The target is a DUF6036 domain-containing protein from Bacteria, and the binder is a 63-residue minibinder. No measured binding data enter this document: the structures and every effect described are predictions.

Target sequence: MNQKNILHPFLKPIKDLSELIKVTNNKGIIIGGIAASILGKPRFTSDVDVLILFQKDDIAGFIKQADSCGIIPRITNPIRFALKNKVILLKHKETGINIDIAIGLLPFEHEIVNRSKIFDIEGIKINLPQPEDLIILKAIAHRPMDLEDIRMIIKIYPRLDLKRIEKTVKEFASFLEMPELWTDLTKILK

Starting binder sequence, the first parent sequence: MLEGFKNKKEFIIYLFQFYMGKGVIDEVLEFFEENEDDEDFDEEYEDFMKDFYEDMIEYLDSL

Co-folded model of the target and the binder:
């Protein structure tokens, strides 16, 4: 299974999402399973997960502009949900693929967006997190599939900034009182 | 680390909803949509999120 075949169903959603981020003058990165498939080992994923730093506090305006790009709400009250949960729940109209957007608030989220790199996927330019930053996100998520994604990323990128990974994951682990976020990662980093 | 969040609970719920996968978002969304028209929805939602946070911490301890 290669990267092209796994990503092909997402090309239209990603293209329309990229245009939406551009025309709204925001900064965004694709994360989650699509980022793991590009930076690590290609694997099946069902949704597009996006982290966006919003330049304006105008969720309603963003959703209105999304409609012009073929991206619509997938829930009845997307603005109220976003205000309470800091997530905008959309879907790509043509394909039905979910597009879930984290509203970037944390200093760490600002860092990973600003550190991101542009990738050209079949002529579509998208930002992805640095490998270290994707590892950190998945270490925090801490599910078996996230840990497997980390194993694959480490195999592909032999010269990771391990100090950044250690410092950041330890800070989350300490704050969350979840030492396993770091201790389980150490088993993978060796 | 917590800028933009009122407290540790709100921060953890955000992490679980978005970075922990779709099942968490679906449970929060289901409660939201079933109850959003209630006069006391904001209080009910806060109570739900408190209980959900406690359940998620217990789940993580079982991993």
């Amino acid at each position: 299974m290669n990267q092209k075949n796994i990503l092909h169903p997402f090309l239209k959603p990603i293209k329309d999402l990229s245009e939406l981020i551009k025309v709204t003058n925001n900064k965004g990165i694709i994360i989650g399973g699509i980022a793991a498939s590009i930076l690590g080992k290609p694997r099946f994923t069902s949704d597009v997960d996006v982290l966006i730093l919003f330049q304006k506090d105008d969720i309603a305006g963003f959703i209105k502009q999304a409609d012009s790009c073929g991206i619509i709400p997938r829930i009845t009250n997307p603005i109220r949900f976003a205000l309470k949960n800091k997530v905008i729940l959309l879907k790509h109209k043509e394909t039905g693929i979910n597009i879930d957007i984290a509203i970037g608030l944390l200093p760490f989220e600002h860092e990973i967006v600003n550190r991101s790199k542009i990738f050209d996927i079949e002529g579509i330019k998208i930002n992805l997190p640095q490998p270290e930053d994707l590892i950190i996100l998945k270490a925090i998520a801490h599910r078996p599939m996230d840990l497997e994604d980390i194993r694959m990323i480490i195999k592909i990128y032999p010269r990771l900034d391990l100090k950044r990974i250690e410092k950041t994951v330890k800070e989350f682990a300490s704050f969350l009182e979840m030492p396993e976020l770091w201790t389980d990662l150490t088993k993978i980093l060796k | 680390m917590l800028e933009g969040f009122k407290n540790k609970k709100e921060f953890i719920i955000y992490l679980f909803q978005f970075y922990m996968g779709k099942g968490v978002i679906d449970e929060v969304l289901e409660f939201f949509e079933e109850n959003e028209d209630d006069e006391d929805f904001d209080e009910e939602y806060e109570d739900f999120m408190k209980d959900f946070y406690e359940d998620m911490i217990e789940y993580l301890d079982s991993l």

### Step 1: G21I, L29F, M49V

This step combines the mutations G21I, L29F and M49V, and the set is inferior to the parent sequence by the score. In the parent, binder Leu29 on helix 2 packs against target Ile75, Phe81 and Leu89. Gly21, in the loop before that helix, only grazes target Arg143, and Met49 on helix 3 just reaches target Asn85. The variant has no reliable predicted placement, so its new contacts cannot be read and the loss cannot be assigned to one mutation. The parent sequence stays.

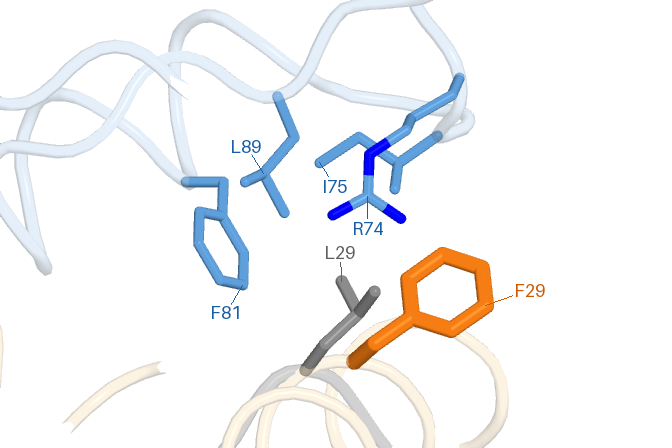
Close-up of L29F, with the old side chain in gray, the new one in orange and target residues Arg74, Ile75, Phe81 and Leu89 in blue. In every panel, a dashed line is a polar contact in that particular model; the description keeps to bonds found in a majority of the models.

### Step 2: D42Y

The single mutation D42Y is predicted to impair binding. Asp42 sits on binder helix 3, where its negative charge forms salt bridges with target Arg80 and Lys84. Tyrosine is neutral and cannot replace those salt bridges, which probably contributes to the loss. The model does not settle on a dependable pose for the variant, so what Tyr42 does instead is unknown. The parent sequence is unchanged.

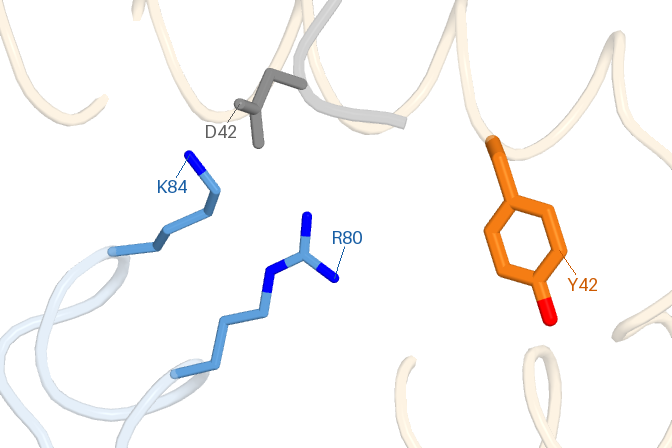
Close-up of D42Y, with the variant laid onto the earlier design's pose, near target Arg80 and Lys84.

### Step 3: Y14R, M20D, E33F

With Y14R, M20D and E33F made together, the variant ranks worse than the parent sequence, which is kept. Binder Tyr14, on helix 1, packs on target Lys86, Ala102 and Glu109 and hydrogen-bonds to Glu109. Met20, in the next loop, packs on target Ala141, while its backbone hydrogen-bonds to Arg143. Glu33 on helix 2 lightly touches Ile75 and Thr76. One plausible cost is that Arg14 brings positive charge close to target Lys86. The variant's placement is too uncertain to test that, or to separate the three mutations.

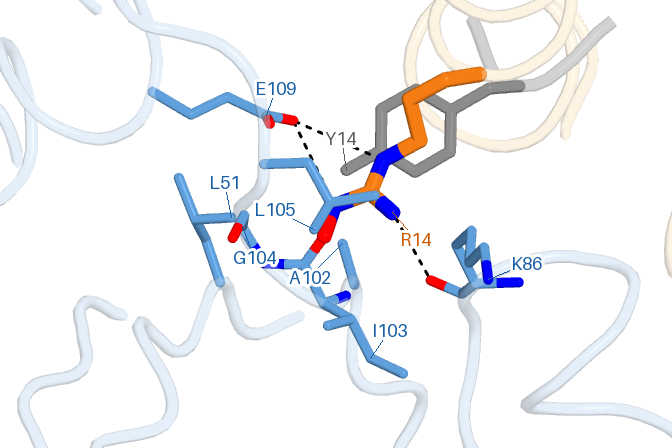
Close-up of Y14R, with target Leu51, Lys86, Ala102, Ile103, Gly104, Leu105 and Glu109.

### Step 4: F41A

F41A, tested alone, is inferior by the score. Phe41 lies on binder helix 3 and packs its aromatic ring on target Arg80. Alanine has a much smaller side chain, so it likely gives up most of that packing surface. No trustworthy pose is available to show whether anything compensates. Phe41 remains in the parent sequence.

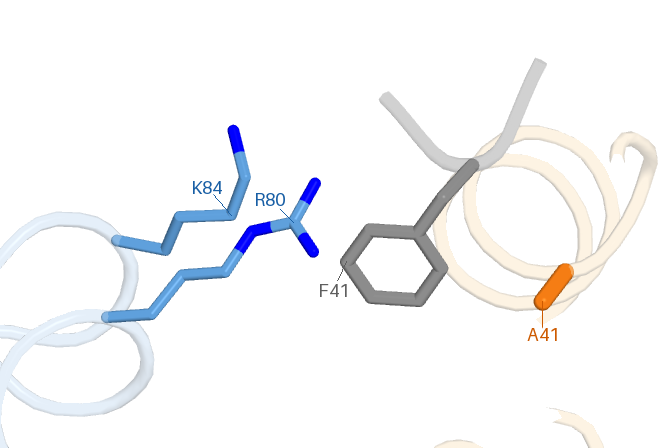
Close-up of F41A, with the variant laid onto the earlier design's pose, near target Arg80 and Lys84.

### Step 5: M20V

The mutation M20V leaves predicted binding about level with the parent sequence, and it is not carried forward. In the loop after helix 1, Met20 packs on target Ala141, and its backbone hydrogen-bonds to target Arg143. Val20 loses the packing but keeps the hydrogen bond. Because the backbone makes that bond, it can survive a change of side chain, which may be why so little is lost.

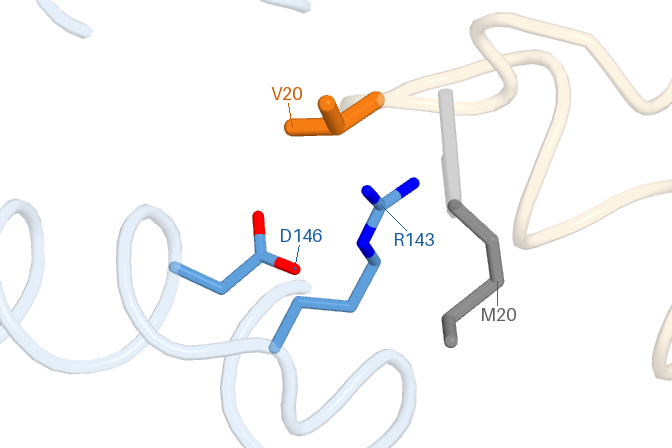
Close-up of M20V, with the old binder laid onto the new pose, near target Arg143 and Asp146.

### Step 6: F5Y, K8Y, M20N, F41K

F5Y, K8Y, M20N and F41K together are predicted to impair binding, so the parent sequence stands. In it, binder Phe5 packs on target Leu105 and Leu106. On helix 1, the Lys8 side chain packs on Phe175, hydrogen-bonds to that residue's backbone and forms a salt bridge with Glu177. Met20 and Phe41 make the contacts already described. Neutral Tyr8 cannot keep the salt bridge, a likely part of the cost. The variant lacks a dependable pose, and the mutations' separate effects stay unknown.

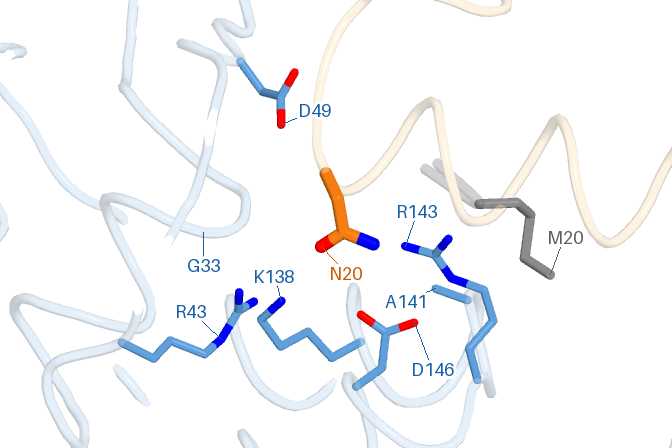
Close-up of M20N, with the variant laid onto the earlier design's pose, near target Gly33, Arg43, Asp49, Lys138, Ala141, Arg143 and Asp146.

### Step 7: K22R

K22R ranks about the same as the parent sequence, so Lys22 is retained. This residue, on binder helix 2, forms salt bridges with target Asp49 and Asp100. Arg22 keeps both and adds one with Asp47. Both side chains are positively charged, which fits their similar standing; the extra salt bridge brings no clear predicted gain.

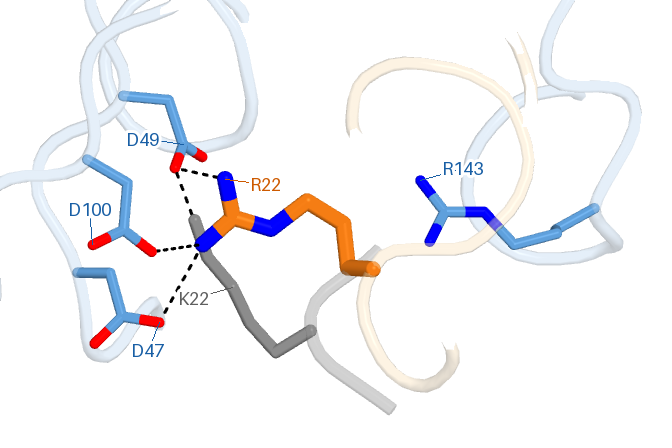
Close-up of K22R, with target Asp47, Asp49, Asp100 and Arg143.

### Step 8: E33M, Y45R, L63Y

The combination of E33M, Y45R and L63Y is inferior by the score and is set aside. Tyr45, on binder helix 3, packs on target Lys84 and hydrogen-bonds to Asn85. Glu33 makes slight contact with Ile75 and Thr76, and Leu63, at the chain's end, with His142. Arg45 would put like charge near Lys84, a possible source of strain. The variant's pose is unreliable, however, and no mutation can be singled out.

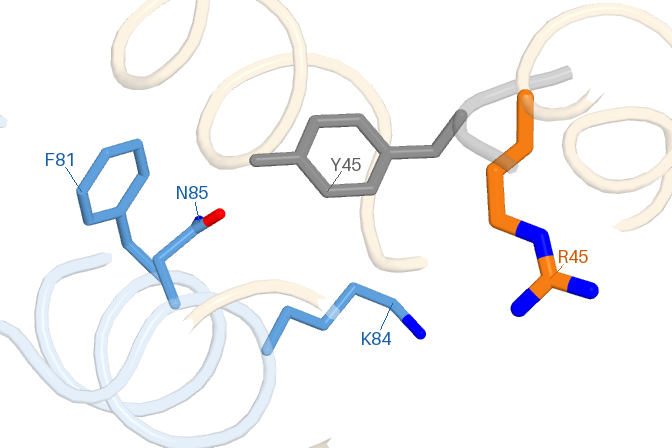
Close-up of Y45R, with the variant laid onto the earlier design's pose, near target Phe81, Lys84 and Asn85.

### Step 9: F5W, F18I, K22F, F32L

F5W, F18I, K22F and F32L, introduced together, rank worse than the parent sequence, which carries on unchanged. Binder Phe18, on helix 1, packs across target Ile31, Asp49, Val87, Asp100, Ile101 and Ala102. Lys22 holds its two aspartate salt bridges, Phe32 packs on Arg80 and Phe81, and Phe5 packs on Leu105 and Leu106. Phe22 has no charge to offer Asp49 and Asp100, which may explain part of the loss. The new contacts cannot be read with confidence.

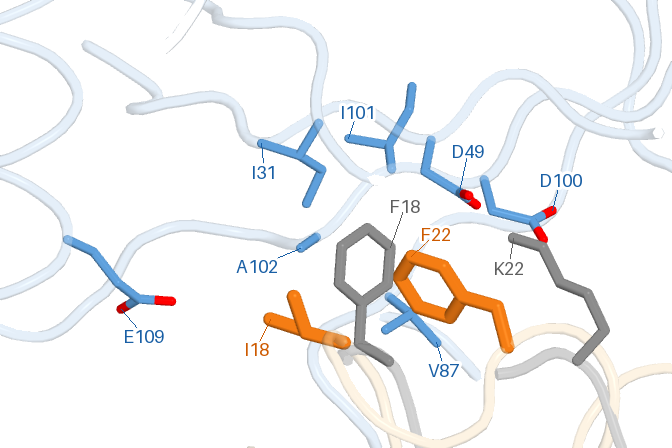
Close-up of F18I and K22F, with target Ile31, Asp49, Val87, Asp100, Ile101, Ala102 and Glu109.

### Step 10: G21N

The lone mutation G21N is predicted to improve binding by a large margin. It is carried forward, making the Asn21 design the new parent sequence. Yet Asn21, in the loop between helices 1 and 2, touches target Arg143 as lightly as Gly21 did. Elsewhere, binder Tyr14 gains packing on target Leu106. These small changes do not explain so large an effect.

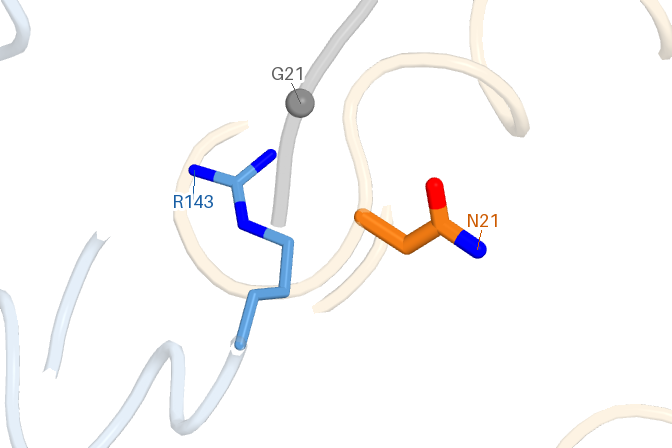
Close-up of G21N, with target Arg143.

### Step 11: Q17M, M20G, F32V, D42E

Q17M, M20G, F32V and D42E together come out roughly even with the parent sequence, so none is adopted. On helix 1, Gln17 packs on target Asn85 and hydrogen-bonds to it; Met17 keeps only the packing. Gly20 loses Met20's packing on Ile140, Ala141 and Met178 but retains the backbone hydrogen bond to Arg143. Val32 still packs on Phe81 but no longer on Arg80 or Lys84, perhaps because it is smaller than phenylalanine. Glu42 keeps the salt bridge with Lys84 and loses the one with Arg80. Any gains and losses among the four are hidden in the total.

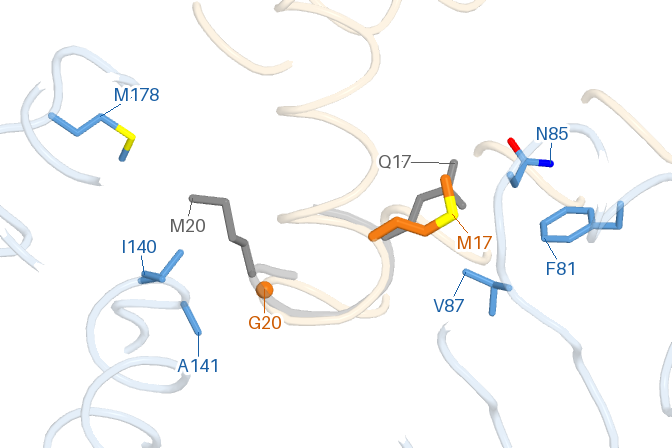
Close-up of M20G and Q17M, with target Phe81, Asn85, Val87, Ile140, Ala141 and Met178.

### Step 12: I25S, E33Q, D42E

I25S, E33Q and D42E as a set are predicted to impair binding, and the parent sequence is retained. Ile25, on binder helix 2, packs on target Leu89, whereas Ser25 has no steady contact with the target. A small polar side chain is a poor match for leucine, a probable contributor. Gln33 packs on Ile75, and Glu42 here preserves both salt bridges, with Arg80 and Lys84. Binder Phe18 also loses its packing on Asp49.

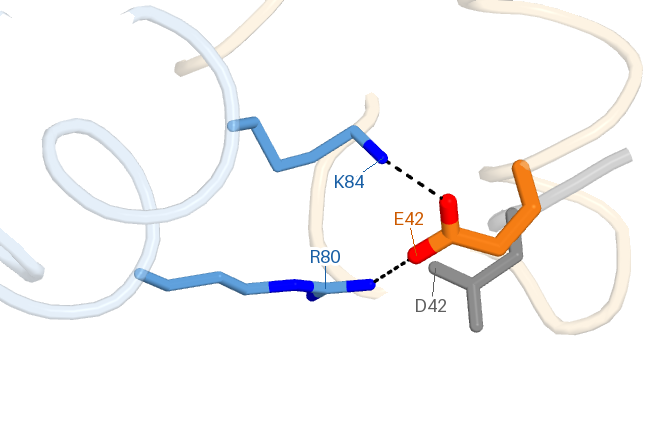
Close-up of D42E, with target Arg80 and Lys84.

### Step 13: L2G, N21E, L29Y

Putting in L2G, N21E and L29Y makes the design far inferior by the score; all three are dropped. Leu2, near the binder's start, packs on target Phe175, and Leu29 packs on Ile75 and Phe81. Asn21 only brushes Arg143. Gly2 has no side chain with which to cover Phe175, one likely cost. The variant's pose is not dependable, so the large loss cannot be divided among the mutations.

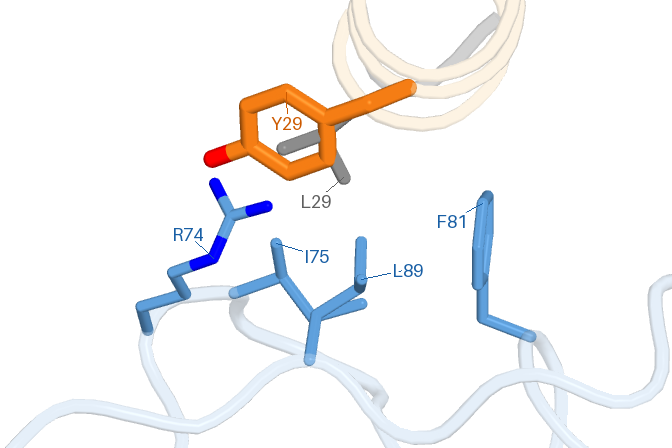
Close-up of L29Y, with target Arg74, Ile75, Phe81 and Leu89.

### Step 14: L2F, Q17M, F18K, I25Y

With L2F, Q17M, F18K and I25Y in place, the design ranks worse than the parent sequence, which remains. Phe2 still packs on target Phe175, and Met17 packs on Phe81 as well as Asn85. Lys18 keeps packing on Val87 and Ala102, hydrogen-bonds through its side chain to the backbone of Ile103 and forms a salt bridge with Glu109. It gives up Ile31, Asp49, Asp100 and Ile101. Tyr25 makes only light contacts, including one with Leu89. A charged Lys18 may suit this largely nonpolar patch less well than phenylalanine, though the step does not isolate it.

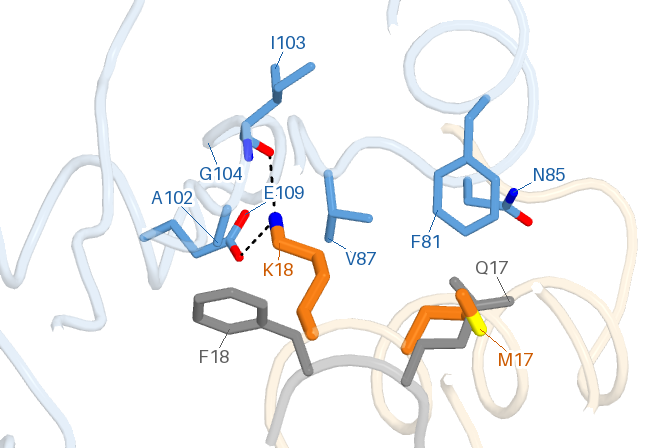
Close-up of F18K and Q17M, with target Phe81, Asn85, Val87, Ala102, Ile103, Gly104 and Glu109.

### Step 15: L2Y, Q17M, I25L

L2Y, Q17M and I25L together are superior by the score, and by a large margin. All three join Asn21 in the new parent sequence. Tyr2 packs on target Phe175, as Leu2 did. Met17 keeps the packing on Asn85 without Gln17's hydrogen bond. Leu25 holds Leu89 and adds Phe81, a nonpolar match that may help. Not every contact improves: binder Lys8 loses its salt bridge with Glu177 and its hydrogen bond to the Phe175 backbone. The gain belongs to the set.

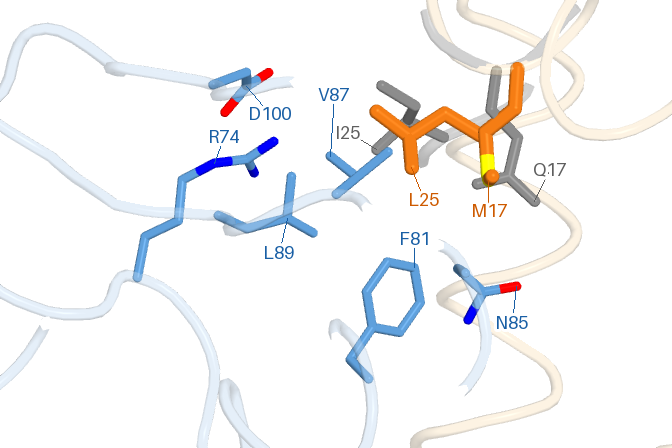
Close-up of I25L and Q17M, with target Arg74, Phe81, Asn85, Val87, Leu89 and Asp100.

### Step 16: L15F, M20G, I57M, D61K

L15F, M20G, I57M and D61K, taken together, are predicted to improve binding, and all four enter the parent sequence. On helix 1, Leu15 packs on target Phe172 and Leu176, while Phe15 packs on Leu137 and Ile140. Gly20 gives up Met20's side-chain packing, but its backbone hydrogen-bonds to Arg143. On helix 3, Met57 makes faint contact with Leu176 and Met178. Lys61 packs on Glu177 and Met178 and forms a salt bridge with Glu177, where Asp61 had no steady contact. That charge match may contribute, but the four are not separated.

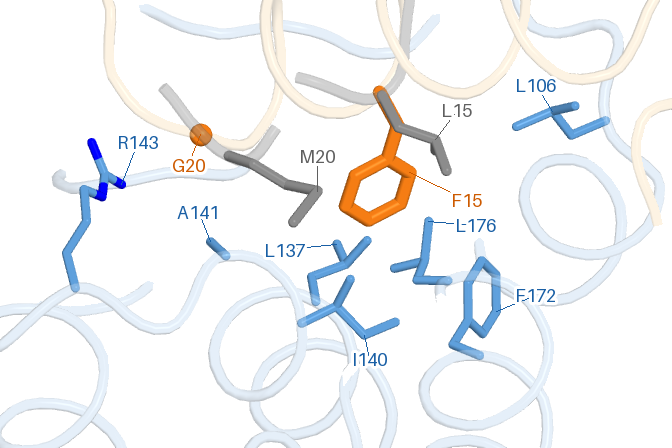
Close-up of M20G and L15F, with target Leu106, Leu137, Ile140, Ala141, Arg143, Phe172 and Leu176.

### Step 17: Y2L, K9E, L29E, K61D

Y2L, K9E, L29E and K61D together rank worse, leaving the parent sequence as it is. Leu2 still packs on target Phe175, and residue 9 has no steady target contact either way. Glu29 gains a salt bridge with Arg74 and keeps Ile75 and Leu89, but loses Phe81. Asp61 loses the packing and salt bridge that Lys61 makes; its negative charge cannot pair with Glu177, a likely cost. Binder Lys8 regains a salt bridge with Glu177, evidently without rescuing the set.

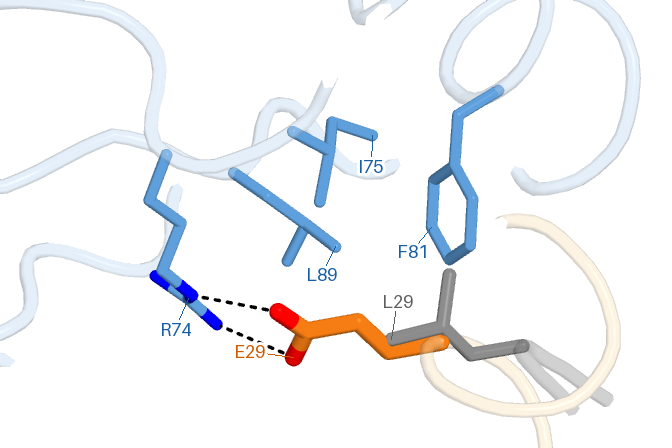
Close-up of L29E, with target Arg74, Ile75, Phe81 and Leu89.

### Step 18: F18R, D42E, F52L

The trio F18R, D42E and F52L is predicted to impair binding severely, and the parent sequence is kept. Arg18 packs on target Ala102, forms a salt bridge with Glu109 and hydrogen-bonds through its side chain to the backbones of Lys86 and Ile103. It abandons Phe18's packing on Ile31, Asp49, Val50, Val87, Asp100 and Ile101. Trading that broad aromatic packing for charge is a plausible reason for the drop. Glu42 keeps Lys84 but loses Arg80, and residue 52 has no steady target contact before or after.

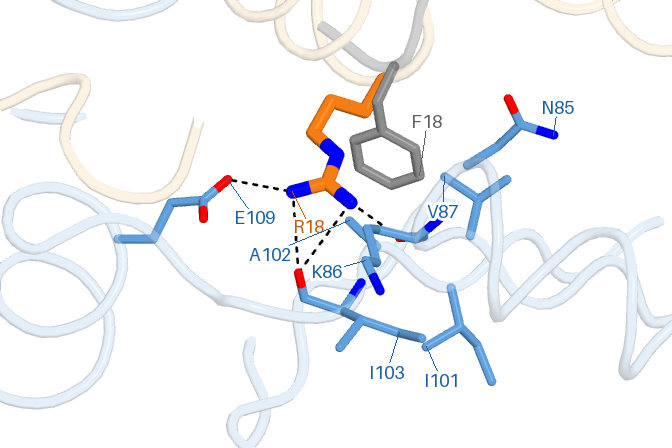
Close-up of F18R, with target Asn85, Lys86, Val87, Ile101, Ala102, Ile103 and Glu109.

The best design overall is the one formed in Step 16. It carries L2Y, L15F, Q17M, M20G, G21N, I25L, I57M and D61K, and it ranks far better than the starting sequence.

Final binder sequence: MYEGFKNKKEFIIYFFMFYGNKGVLDEVLEFFEENEDDEDFDEEYEDFMKDFYEDMMEYLKSL

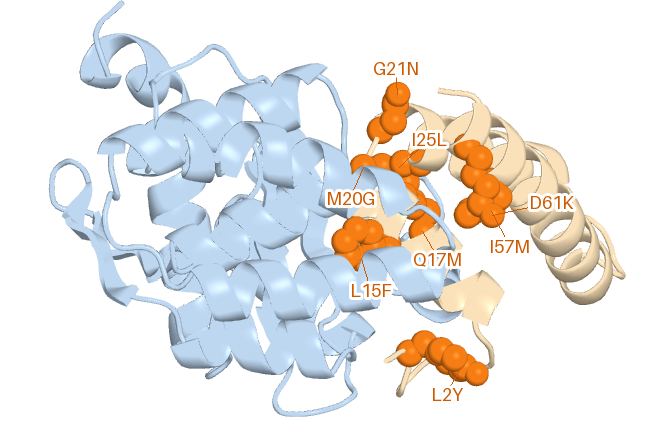
The whole final complex, with the target in pale blue, the binder in pale orange and the side chains that differ from the start as orange spheres.

### What this target wants from a binder

The predictions favor a nonpolar core with charges placed around it. At binder position 18, they favor phenylalanine, which spans target Ile31, Val87, Ile101 and Ala102; isoleucine, lysine and arginine all appear only in losing sets. Position 25 favors a nonpolar side chain facing Leu89, with leucine in the best design. Leu29 is worth keeping, since sets with phenylalanine, tyrosine or glutamate there all rank worse, though never in isolation.

Charge should complement the target. Position 22 needs a positive side chain for Asp49 and Asp100, and lysine and arginine perform alike. Position 42 needs a negative one for Arg80 and Lys84: aspartate is the safer choice, because tyrosine alone is worse and glutamate does not always keep both salt bridges. Lysine at 61 suits Glu177, although its own share of the gain is unproven. Phe41 should stay large, as alanine alone is worse.

The loop after helix 1 follows other rules. Position 20 tolerates valine alone, and glycine appears in the best design; the backbone hydrogen bond to Arg143 survives both. Asparagine at 21 is strongly favored over glycine, for reasons the contacts do not reveal. Avoid putting charge into the Phe18 patch, removing charge opposite Asp49 and Asp100, or counting a new salt bridge as a gain when it costs nonpolar packing.